A lone tryptophan lay near one end of a long, mostly helical site on the target, a YgaB-like protein from Bacillales. Beyond it ran a strip of leucines, isoleucines and methionines bordered by charged residues, and along this strip lay the two helices of a 68-residue minibinder.

Target sequence: MDKETQEYRKFLEDQLEWCKKQDHILEEIEDKLYEMKEIAECALANDVNTDEIERLNHQMDNLKKEIQYLEKQIHAVVH

Starting binder: MEERIRRLVSEAVEVLADLREVAEALERAEGPDEVERARSALRDEIAENDRLLEELREVRRELRREAA

In silico complex, binder last:
């Protein structure tokens, strides 16, 4: 009813939204870190040739770009 | 919590950069000694990746608890 109660409810709603956004961003980062770990373990397990190393490095560059994009989304989310 | 998340993500970017540098070192390695040094560095970075995954899962549990 009054302005202070409405502002408090909006604050709580914004905090819940912030938590959900952060969890989603971190889930994507977790997935990328798992993917990266699998790539690195593959390189350790095998005598990978030059072509395979270049492919793995390309995948790592893509993952880095995706994580950097997600990092910028964290900075853009204001709570 | 926001500062913790920021540091965690920054560390993830650093580990990725280190993994890429080690993969390039493996690609350029000449002879068994350089190969083994690059492989050892790769193992170290995988261990750091695992530590980050553990901390990331902990932060996510806290976020899900707060959103419940």
């Amino acid at each position: 009813m009054d302005k202070e109660t409405q502002e408090y409810r909006k604050f709580l709603e914004d905090q819940l939204e912030w938590c959900k956004k952060q969890d989603h961003i971190l889930e994507e980062i977790e997935d990328k870190l798992y993917e990266m770990k699998e790539i690195a373990e593959c390189a350790l397990a095998n005598d990978v040739n030059t072509d395979e190393i270049e492919r793995l490095n390309h995948q790592m560059d893509n993952l880095k770009k995706e994580i950097q994009y997600l990092e910028k989304q964290i900075h853009a989310v204001v709570h | 919590m926001e500062e913790r998340i920021r540091r965690l993500v920054s560390e993830a970017v650093e580990v990725l950069a280190d993994l890429r540098e080690v993969a390039e070192a493996l690609e350029r390695a000449e002879g068994p000694d350089e190969v083994e040094r690059a492989r050892s560095a790769l193992r170290d970075e995988i261990a750091e990746n695992d530590r980050l995954l553990e901390e990331l899962r902990e932060v996510r549990r806290e976020l899900r608890r707060e959103a419940a």

All structures were computer models, and every effect on binding was predicted from them, not measured. Each variant was made from the best design so far, called the parent. Residues belong to the binder unless assigned to the target.

## Variant 1

The binder bearing Arg39→Trp, Asp50→Glu and Ala67→Val was predicted to stick to the target far worse than the starting design, which remained the parent. Trp39 spread across the target's Ala43, Leu44, Asp47 and Val48 but lacked arginine's hydrogen bond to the backbone of that leucine. Glu50 lost the salt bridge to target Lys37 and approached the like-charged target Glu41, while Val67 reached target Leu16. The polar losses may have outweighed the added packing, though no mutation could be blamed alone.

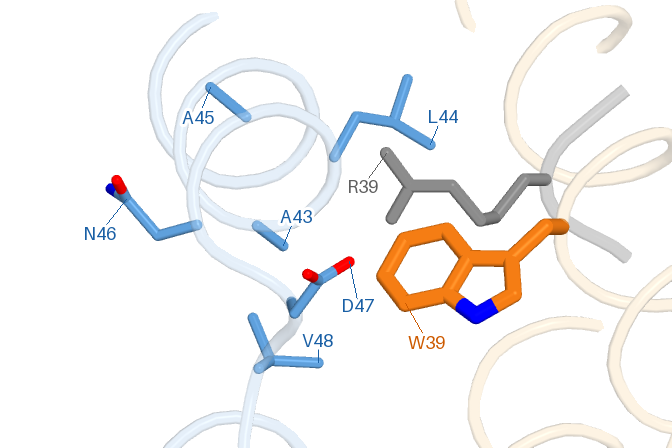
Arg39→Trp beside target Ala43 through Val48, with the old side chain gray, the new one orange and target residues blue. Only one of the repeated predictions is pictured each time, with dashes for its possible hydrogen bonds; the discussion ignores those that don't recur across predictions.

## Variant 2

For the Glu2→Pro, Glu27→Tyr and Asp50→Glu variant, the prediction was about the same binding, and the parent was kept. Pro2 still rested on target Trp18. Tyr27 stayed against target Ile53, added target Thr50 and removed a charge from beside target Glu54. This time Glu50 preserved the bridge to target Lys37, suggesting that the longer acid was not necessarily harmful.

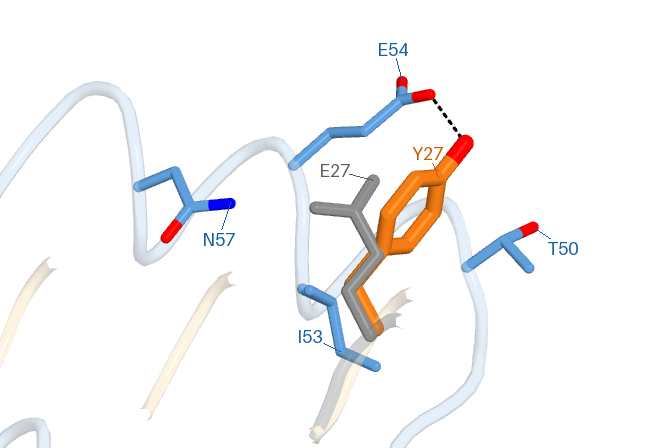
Glu27→Tyr beside target Thr50, Ile53, Glu54 and Asn57.

## Variant 3

Owing to Leu26→Asn, Arg43→Met and Leu56→Lys, the modelled complex weakened, and the set was dropped. Asn26 traded contact with target Ile53 for a hydrogen bond to the backbone of target Ala43. Lys56 formed a salt bridge with target Glu30 but left target Ile29, while Met43 stayed on target Leu44. The new polar bonds may not have repaid the loss of leucine packing.

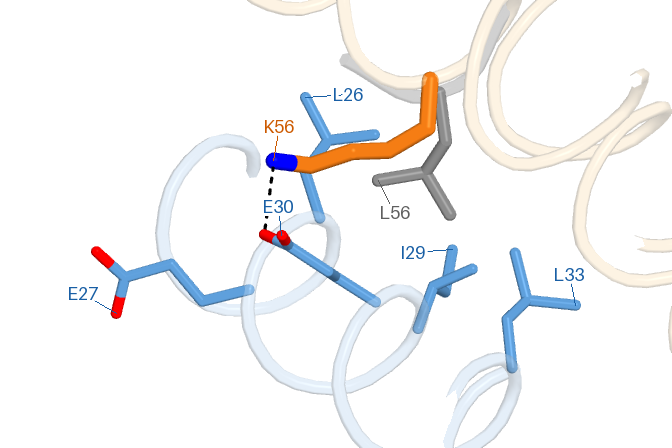
Leu56→Lys beside target Leu26, Ile29 and Glu30.

## Variant 4

Once Val15→Phe was made, the binder was expected to grip the target more tightly than the parent did. Valine had made no lasting contact, whereas the larger ring reached target Met36, whose flexible, sulfur-containing side chain suits aromatic partners. Nearby, Leu16 gained target Met60 and Leu19 gained target Ile39 and Ala40, although other contacts along the first helix lapsed. Fuller hydrophobic packing probably explained the gain, and Phe15 was carried forward.

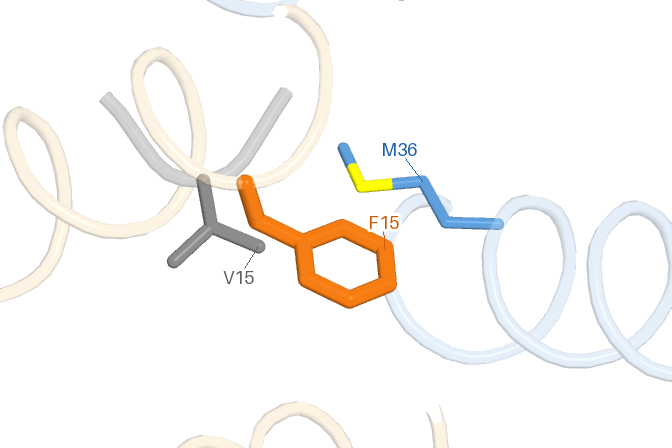
Val15→Phe beside target Met36.

## Variant 5

The Ala25→Arg variant was computed to bind about as tightly as the parent. Neither side chain engaged the target steadily, and alanine was retained.

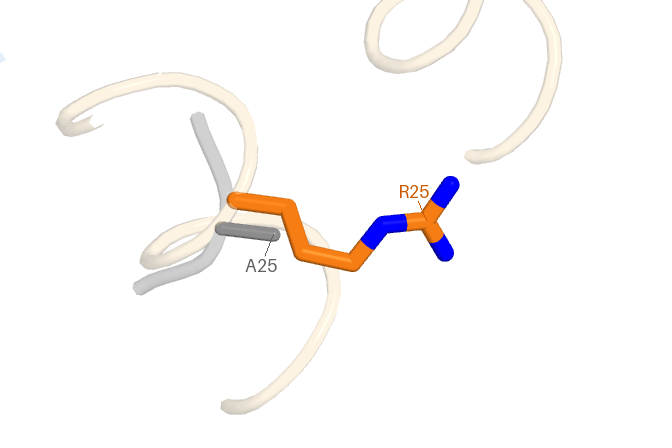
Ala25→Arg, with no target residue near enough to draw.

## Variant 6

The binder bearing Leu19→Phe, Arg60→Met and Ala67→Ile was predicted to stick about as well as the parent, which stayed in place. Phe19 exchanged target Ile39 for target Leu56, and Ile67 settled against the target's Leu16, Cys19 and Lys20, which alanine had only grazed. Met60 gave up salt bridges to target Asp23 and Glu30. Gains in packing may have offset that loss.

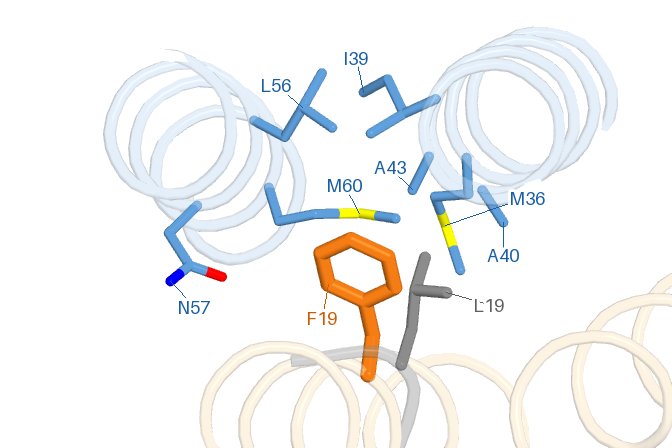
Leu19→Phe beside target Ile39, Ala40, Leu56 and Met60.

## Variant 7

For the Ile5→Val, Arg57→Glu and Glu66→Arg variant, the prediction was better binding, and all three mutations entered the parent. Val5 kept target Leu26 and Ile74 but released target Gln22. Arg66 leaned on target Cys19, which glutamate had scarcely reached. Glu57 lost a hydrogen bond to target Tyr34 and replaced a salt bridge to target Glu30 with a pairing of like charges, normally a poor exchange. These contacts did not explain the improvement.

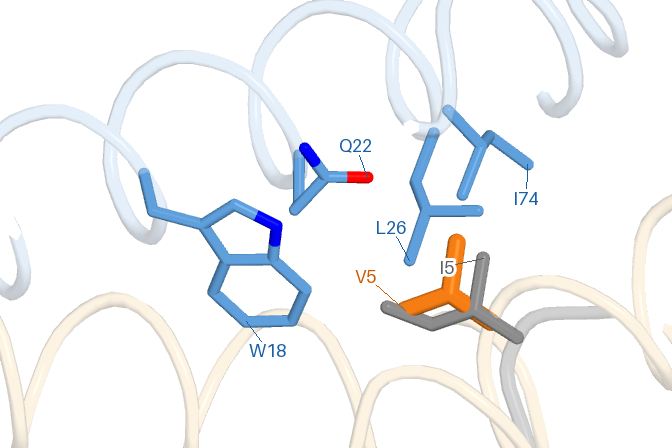
Ile5→Val beside target Trp18, Gln22, Leu26 and Ile74.

## Variant 8

Owing to Leu16→Ala and Ala23→Met, the modelled complex strengthened, and this variant became the parent. Ala16 remained against target Met36 and Lys64 but withdrew from target Met60 and Leu63. Ala23 had only brushed target Ile53, whereas Met23 extended among the target's Ala43, Leu56, Asn57 and Met60, with a backbone hydrogen bond to that asparagine. Covering this largely nonpolar patch was a plausible source of the gain, but neither mutation was tested alone.

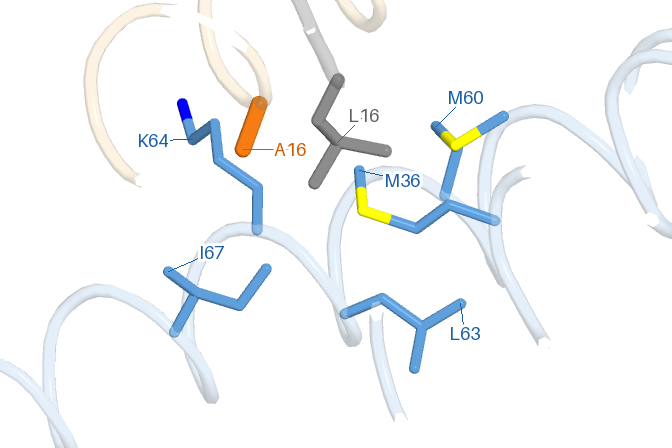
Leu16→Ala beside target Met36, Met60, Leu63 and Lys64.

## Variant 9

Once Ala16→Tyr and Glu27→His were made, the expected grip was about as tight as the parent's, and neither was kept. Tyr16 added target Met60 and Ile67, hydrogen bonding to the methionine's backbone. His27 replaced the like-charge pairing at target Glu54 with a hydrogen bond but lost one to target Asn57. Met23 meanwhile parted from target Met60, so the extra bulk may merely have redistributed the packing.

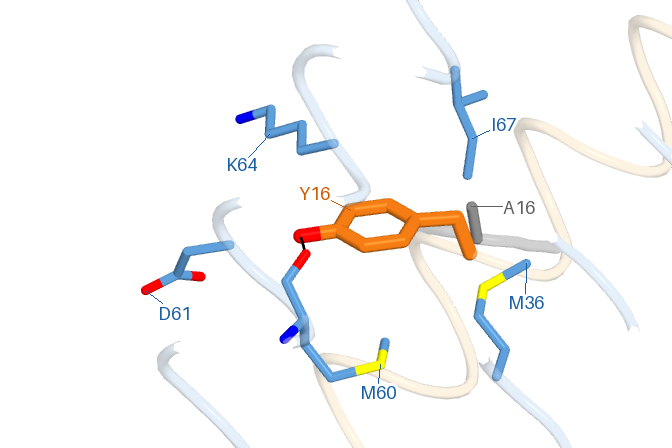
Ala16→Tyr beside target Met36, Met60, Lys64 and Ile67.

## Variant 10

The Glu2→Met and Leu19→Glu variant was computed to bind about as tightly as the parent and was set aside. Met2 lay on target Trp18 as glutamate had. Glu19 kept target Met60 but lost target Met36. Placing an acid against nonpolar surface is usually costly, and the contacts did not show why it was tolerated here.

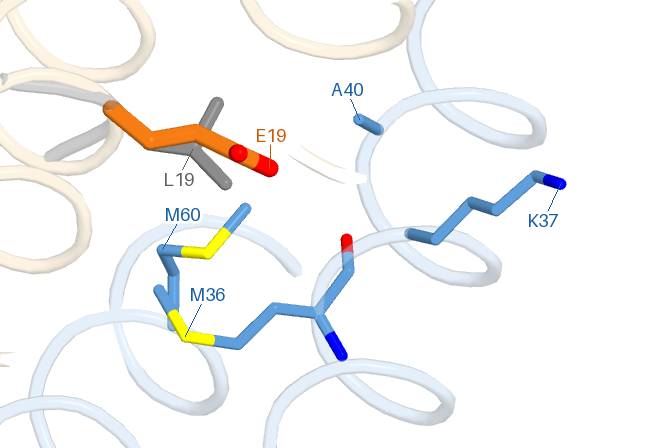
Leu19→Glu beside target Met36, Lys37, Ala40 and Met60.

## Variant 11

The binder bearing Ala16→Leu, Met23→Lys and Glu58→Arg was predicted to stick far worse than the parent and was discarded. Lys23 still met target Asn57 and Met60 but lost target Ala43 and Leu56, along with the backbone hydrogen bond. Leu16 left target Met36 for target Leu63 and Ile67, and position 58 stayed clear of the interface. Since earlier parents had carried Leu16, the likeliest cause was the charge of Lys23 on a nonpolar patch.

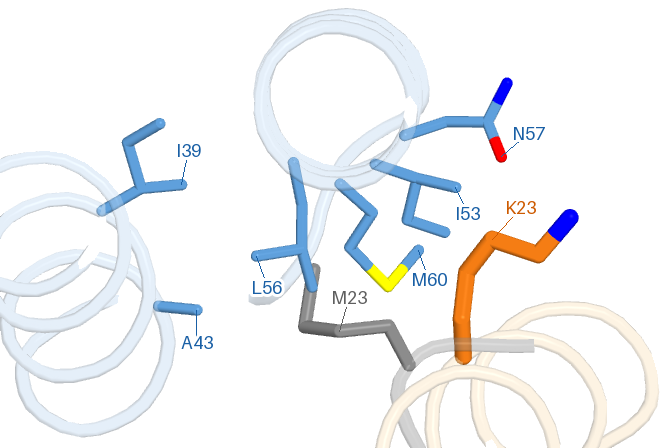
Met23→Lys beside target Ala43, Leu56, Asn57 and Met60.

## Variant 12

For the Ser10→Ala variant, the prediction was essentially unchanged binding. Both side chains only skimmed target Glu71, so the hydroxyl apparently contributed little. Serine stayed.

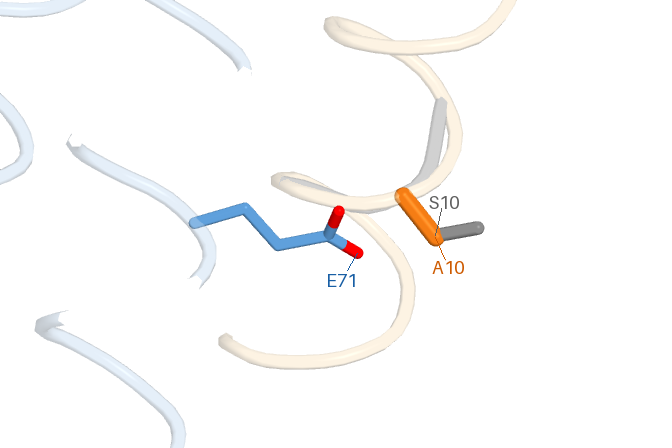
Ser10→Ala beside target Glu71.

## Variant 13

With Ser10→His, Arg39→Tyr and Arg43→Val, the modelled complex held together much as before, and the parent was retained. His10 formed a hydrogen bond with target Glu71. Tyr39 and Val43 both maintained contact with target Leu44, but the hydrogen bonds from Arg39 to that residue's backbone and to target Asn46 disappeared. Those bonds were evidently either dispensable or compensated.

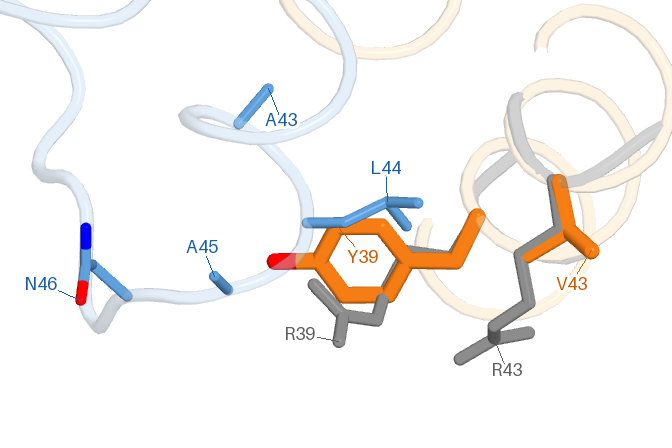
Arg39→Tyr and Arg43→Val beside target Ala43 through Asn46.

## Variant 14

Once Glu24→Leu, Leu53→Ile and Glu57→Arg were made, the binder was expected to grip about as tightly as the parent, and none was adopted. Arg57 recovered its salt bridge to target Glu30 and its hydrogen bond to target Tyr34. Ile53 lost contact with target Glu30, and Leu24 remained at the fringe, near target Asn57. Either the restored bonds were worth little or the accompanying mutations cancelled them.

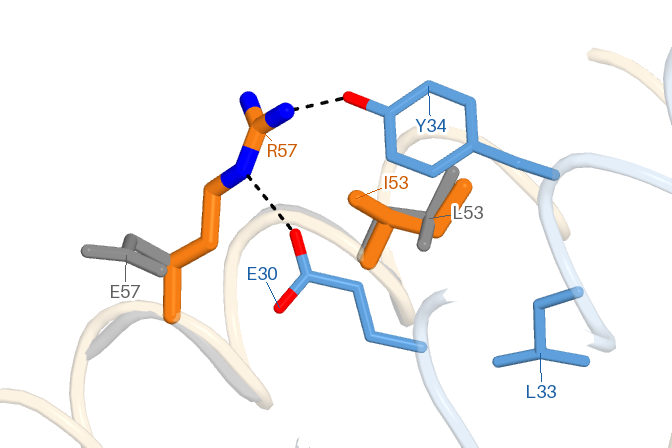
Leu53→Ile and Glu57→Arg beside target Glu30, Leu33 and Tyr34.

## Variant 15

The Ala16→Val and Leu56→Ile variant was computed to bind about as tightly as the parent, which was kept. Val16 gained target Ile67, while Ile56 lost target Leu26 but stayed against target Glu30. Both positions remained nonpolar, which probably made these exchanges easy to accommodate.

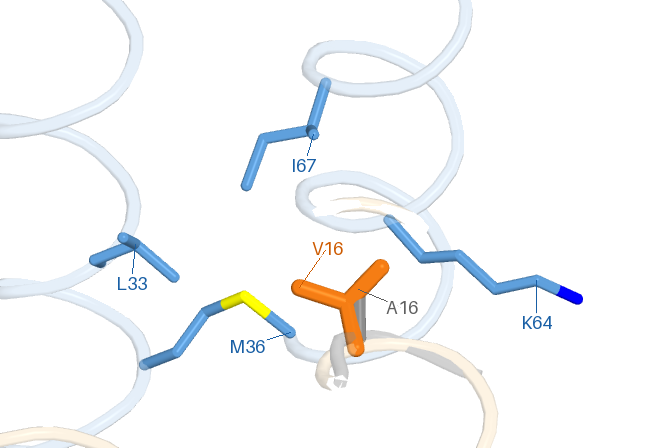
Ala16→Val beside target Leu33, Met36, Lys64 and Ile67.

## Variant 16

The binder bearing Glu2→Arg was predicted to stick about as well as the parent and was not carried forward. Arginine rested on target Trp18, as glutamate, proline and methionine had. This contact appeared indifferent even to a reversal of charge.

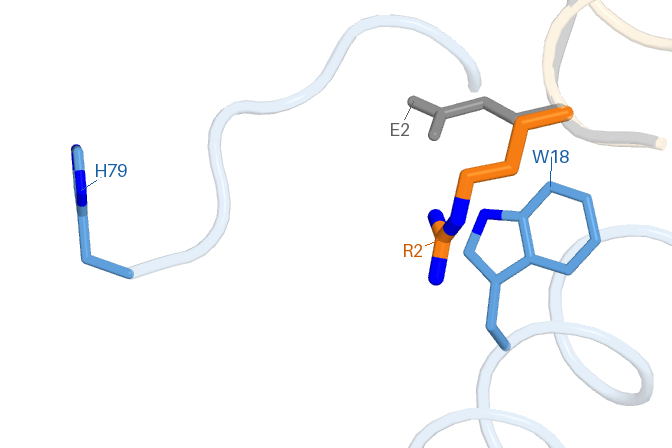
Glu2→Arg beside target Trp18 and His79.

## Variant 17

For the Ala16→Lys and Glu24→Asp variant, the prediction was worse binding, so the parent stood. Asp24, like glutamate, hardly reached target Asn57. Lys16 added target Met60 and Ile67 to the existing contacts with target Met36 and Lys64, while Arg20 lost its packing against target Asp61 and Lys64. Because tyrosine had been tolerated at position 16, the likely problem was less the size than a positive charge among hydrophobic residues and next to a target lysine.

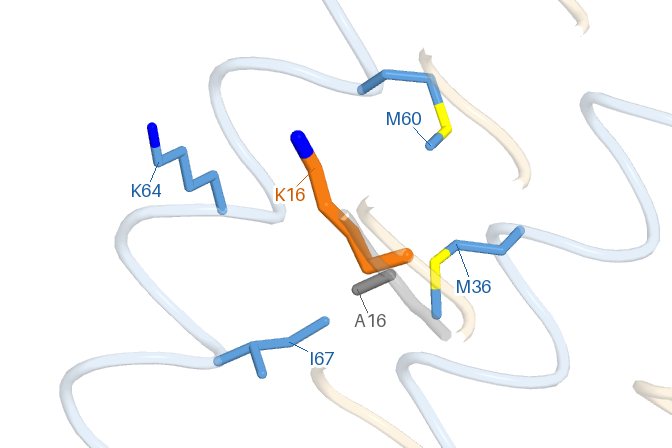
Ala16→Lys beside target Met36, Met60, Lys64 and Ile67.

## Variant 18

With Arg6→Glu, the modelled complex stayed about as stable as before. Either side chain lay against target His75, suggesting that this contact did not depend on the sign of the charge. Arginine was retained.

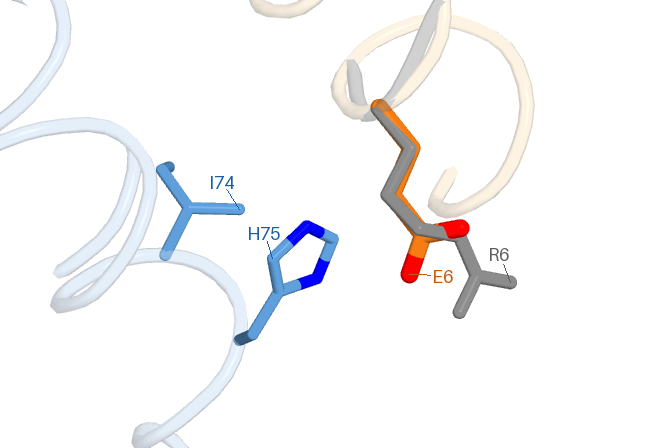
Arg6→Glu beside target Ile74 and His75.

## Variant 19

Once Val5→Tyr, Glu24→His and Leu63→Ser were made, the binder was expected to grip more loosely than the parent, and the set was dropped. Tyr5 gained target Trp18 and Gln22 but left target Ile74, and Met1 lost touch with that tryptophan. Leu63 had covered the target's Cys19, Gln22 and Asp23, whereas serine only grazed the cysteine. His24 met target Asn57 and hydrogen bonded to target Asp61, apparently too little to make up for the lost packing.

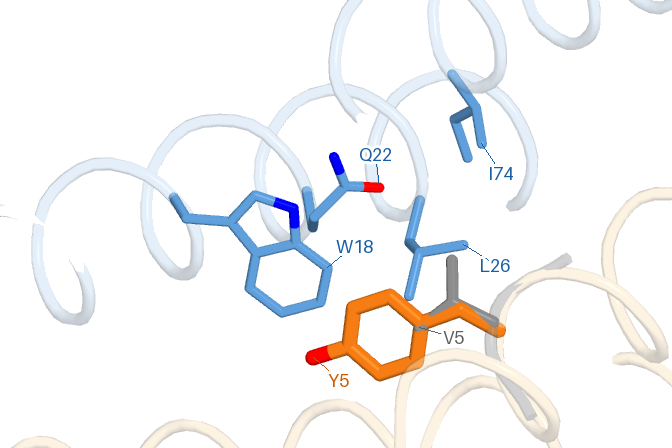
Val5→Tyr beside target Trp18, Gln22, Leu26 and Ile74.

## The final design

Variant 8 was the best overall, carrying Ile5→Val, Val15→Phe, Leu16→Ala, Ala23→Met, Arg57→Glu and Glu66→Arg. It was predicted to bind far better than the starting design, and its interface was modelled with confidence.

Final binder: MEERVRRLVSEAVEFAADLREVMEALERAEGPDEVERARSALRDEIAENDRLLEELEEVRRELRRRAA

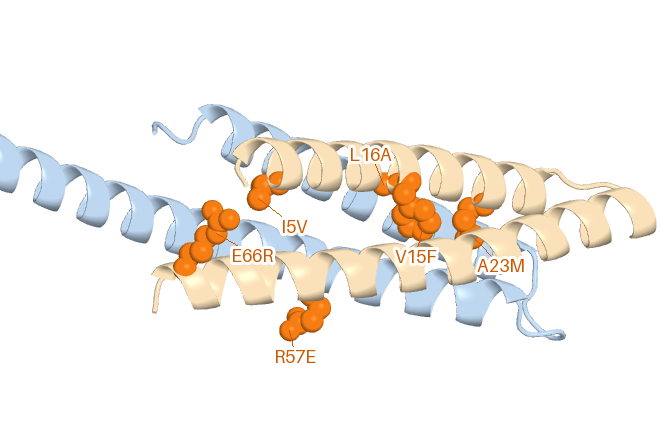
The final complex, with the target pale blue, the binder pale orange and side chains that differ from the start as orange spheres.

The predictions favored nonpolar side chains on the first helix, facing the target's hydrophobic strip. These included an aromatic ring at position 15 near target Leu33 and Met36, the only gain traced to a single mutation, and methionine at 23 against target Ala43, Leu56 and Met60, paired with an uncharged residue at 16. Val5 and Val9 continued this surface toward target Ile74.

On the second helix, the favored design kept Leu42, Ile46, Leu53, Leu56 and Leu63 against the target. Salt bridges joined Arg20 to target Asp61, Asp50 to target Lys37, Arg60 to target Asp23 and Glu30, and Arg64 to target Asp23, though none was tested alone. Positions 2, 6, 10 and 25 each accepted a substitution with little predicted effect.

The predictions argued against lysine at 16, 23 or 56, small polar replacements for Leu26 or Leu63, tyrosine at 5 and tryptophan at 39, with the caution that each was tried only alongside other mutations. On the whole, they favored covering the target's nonpolar surface over adding polar bonds at its expense.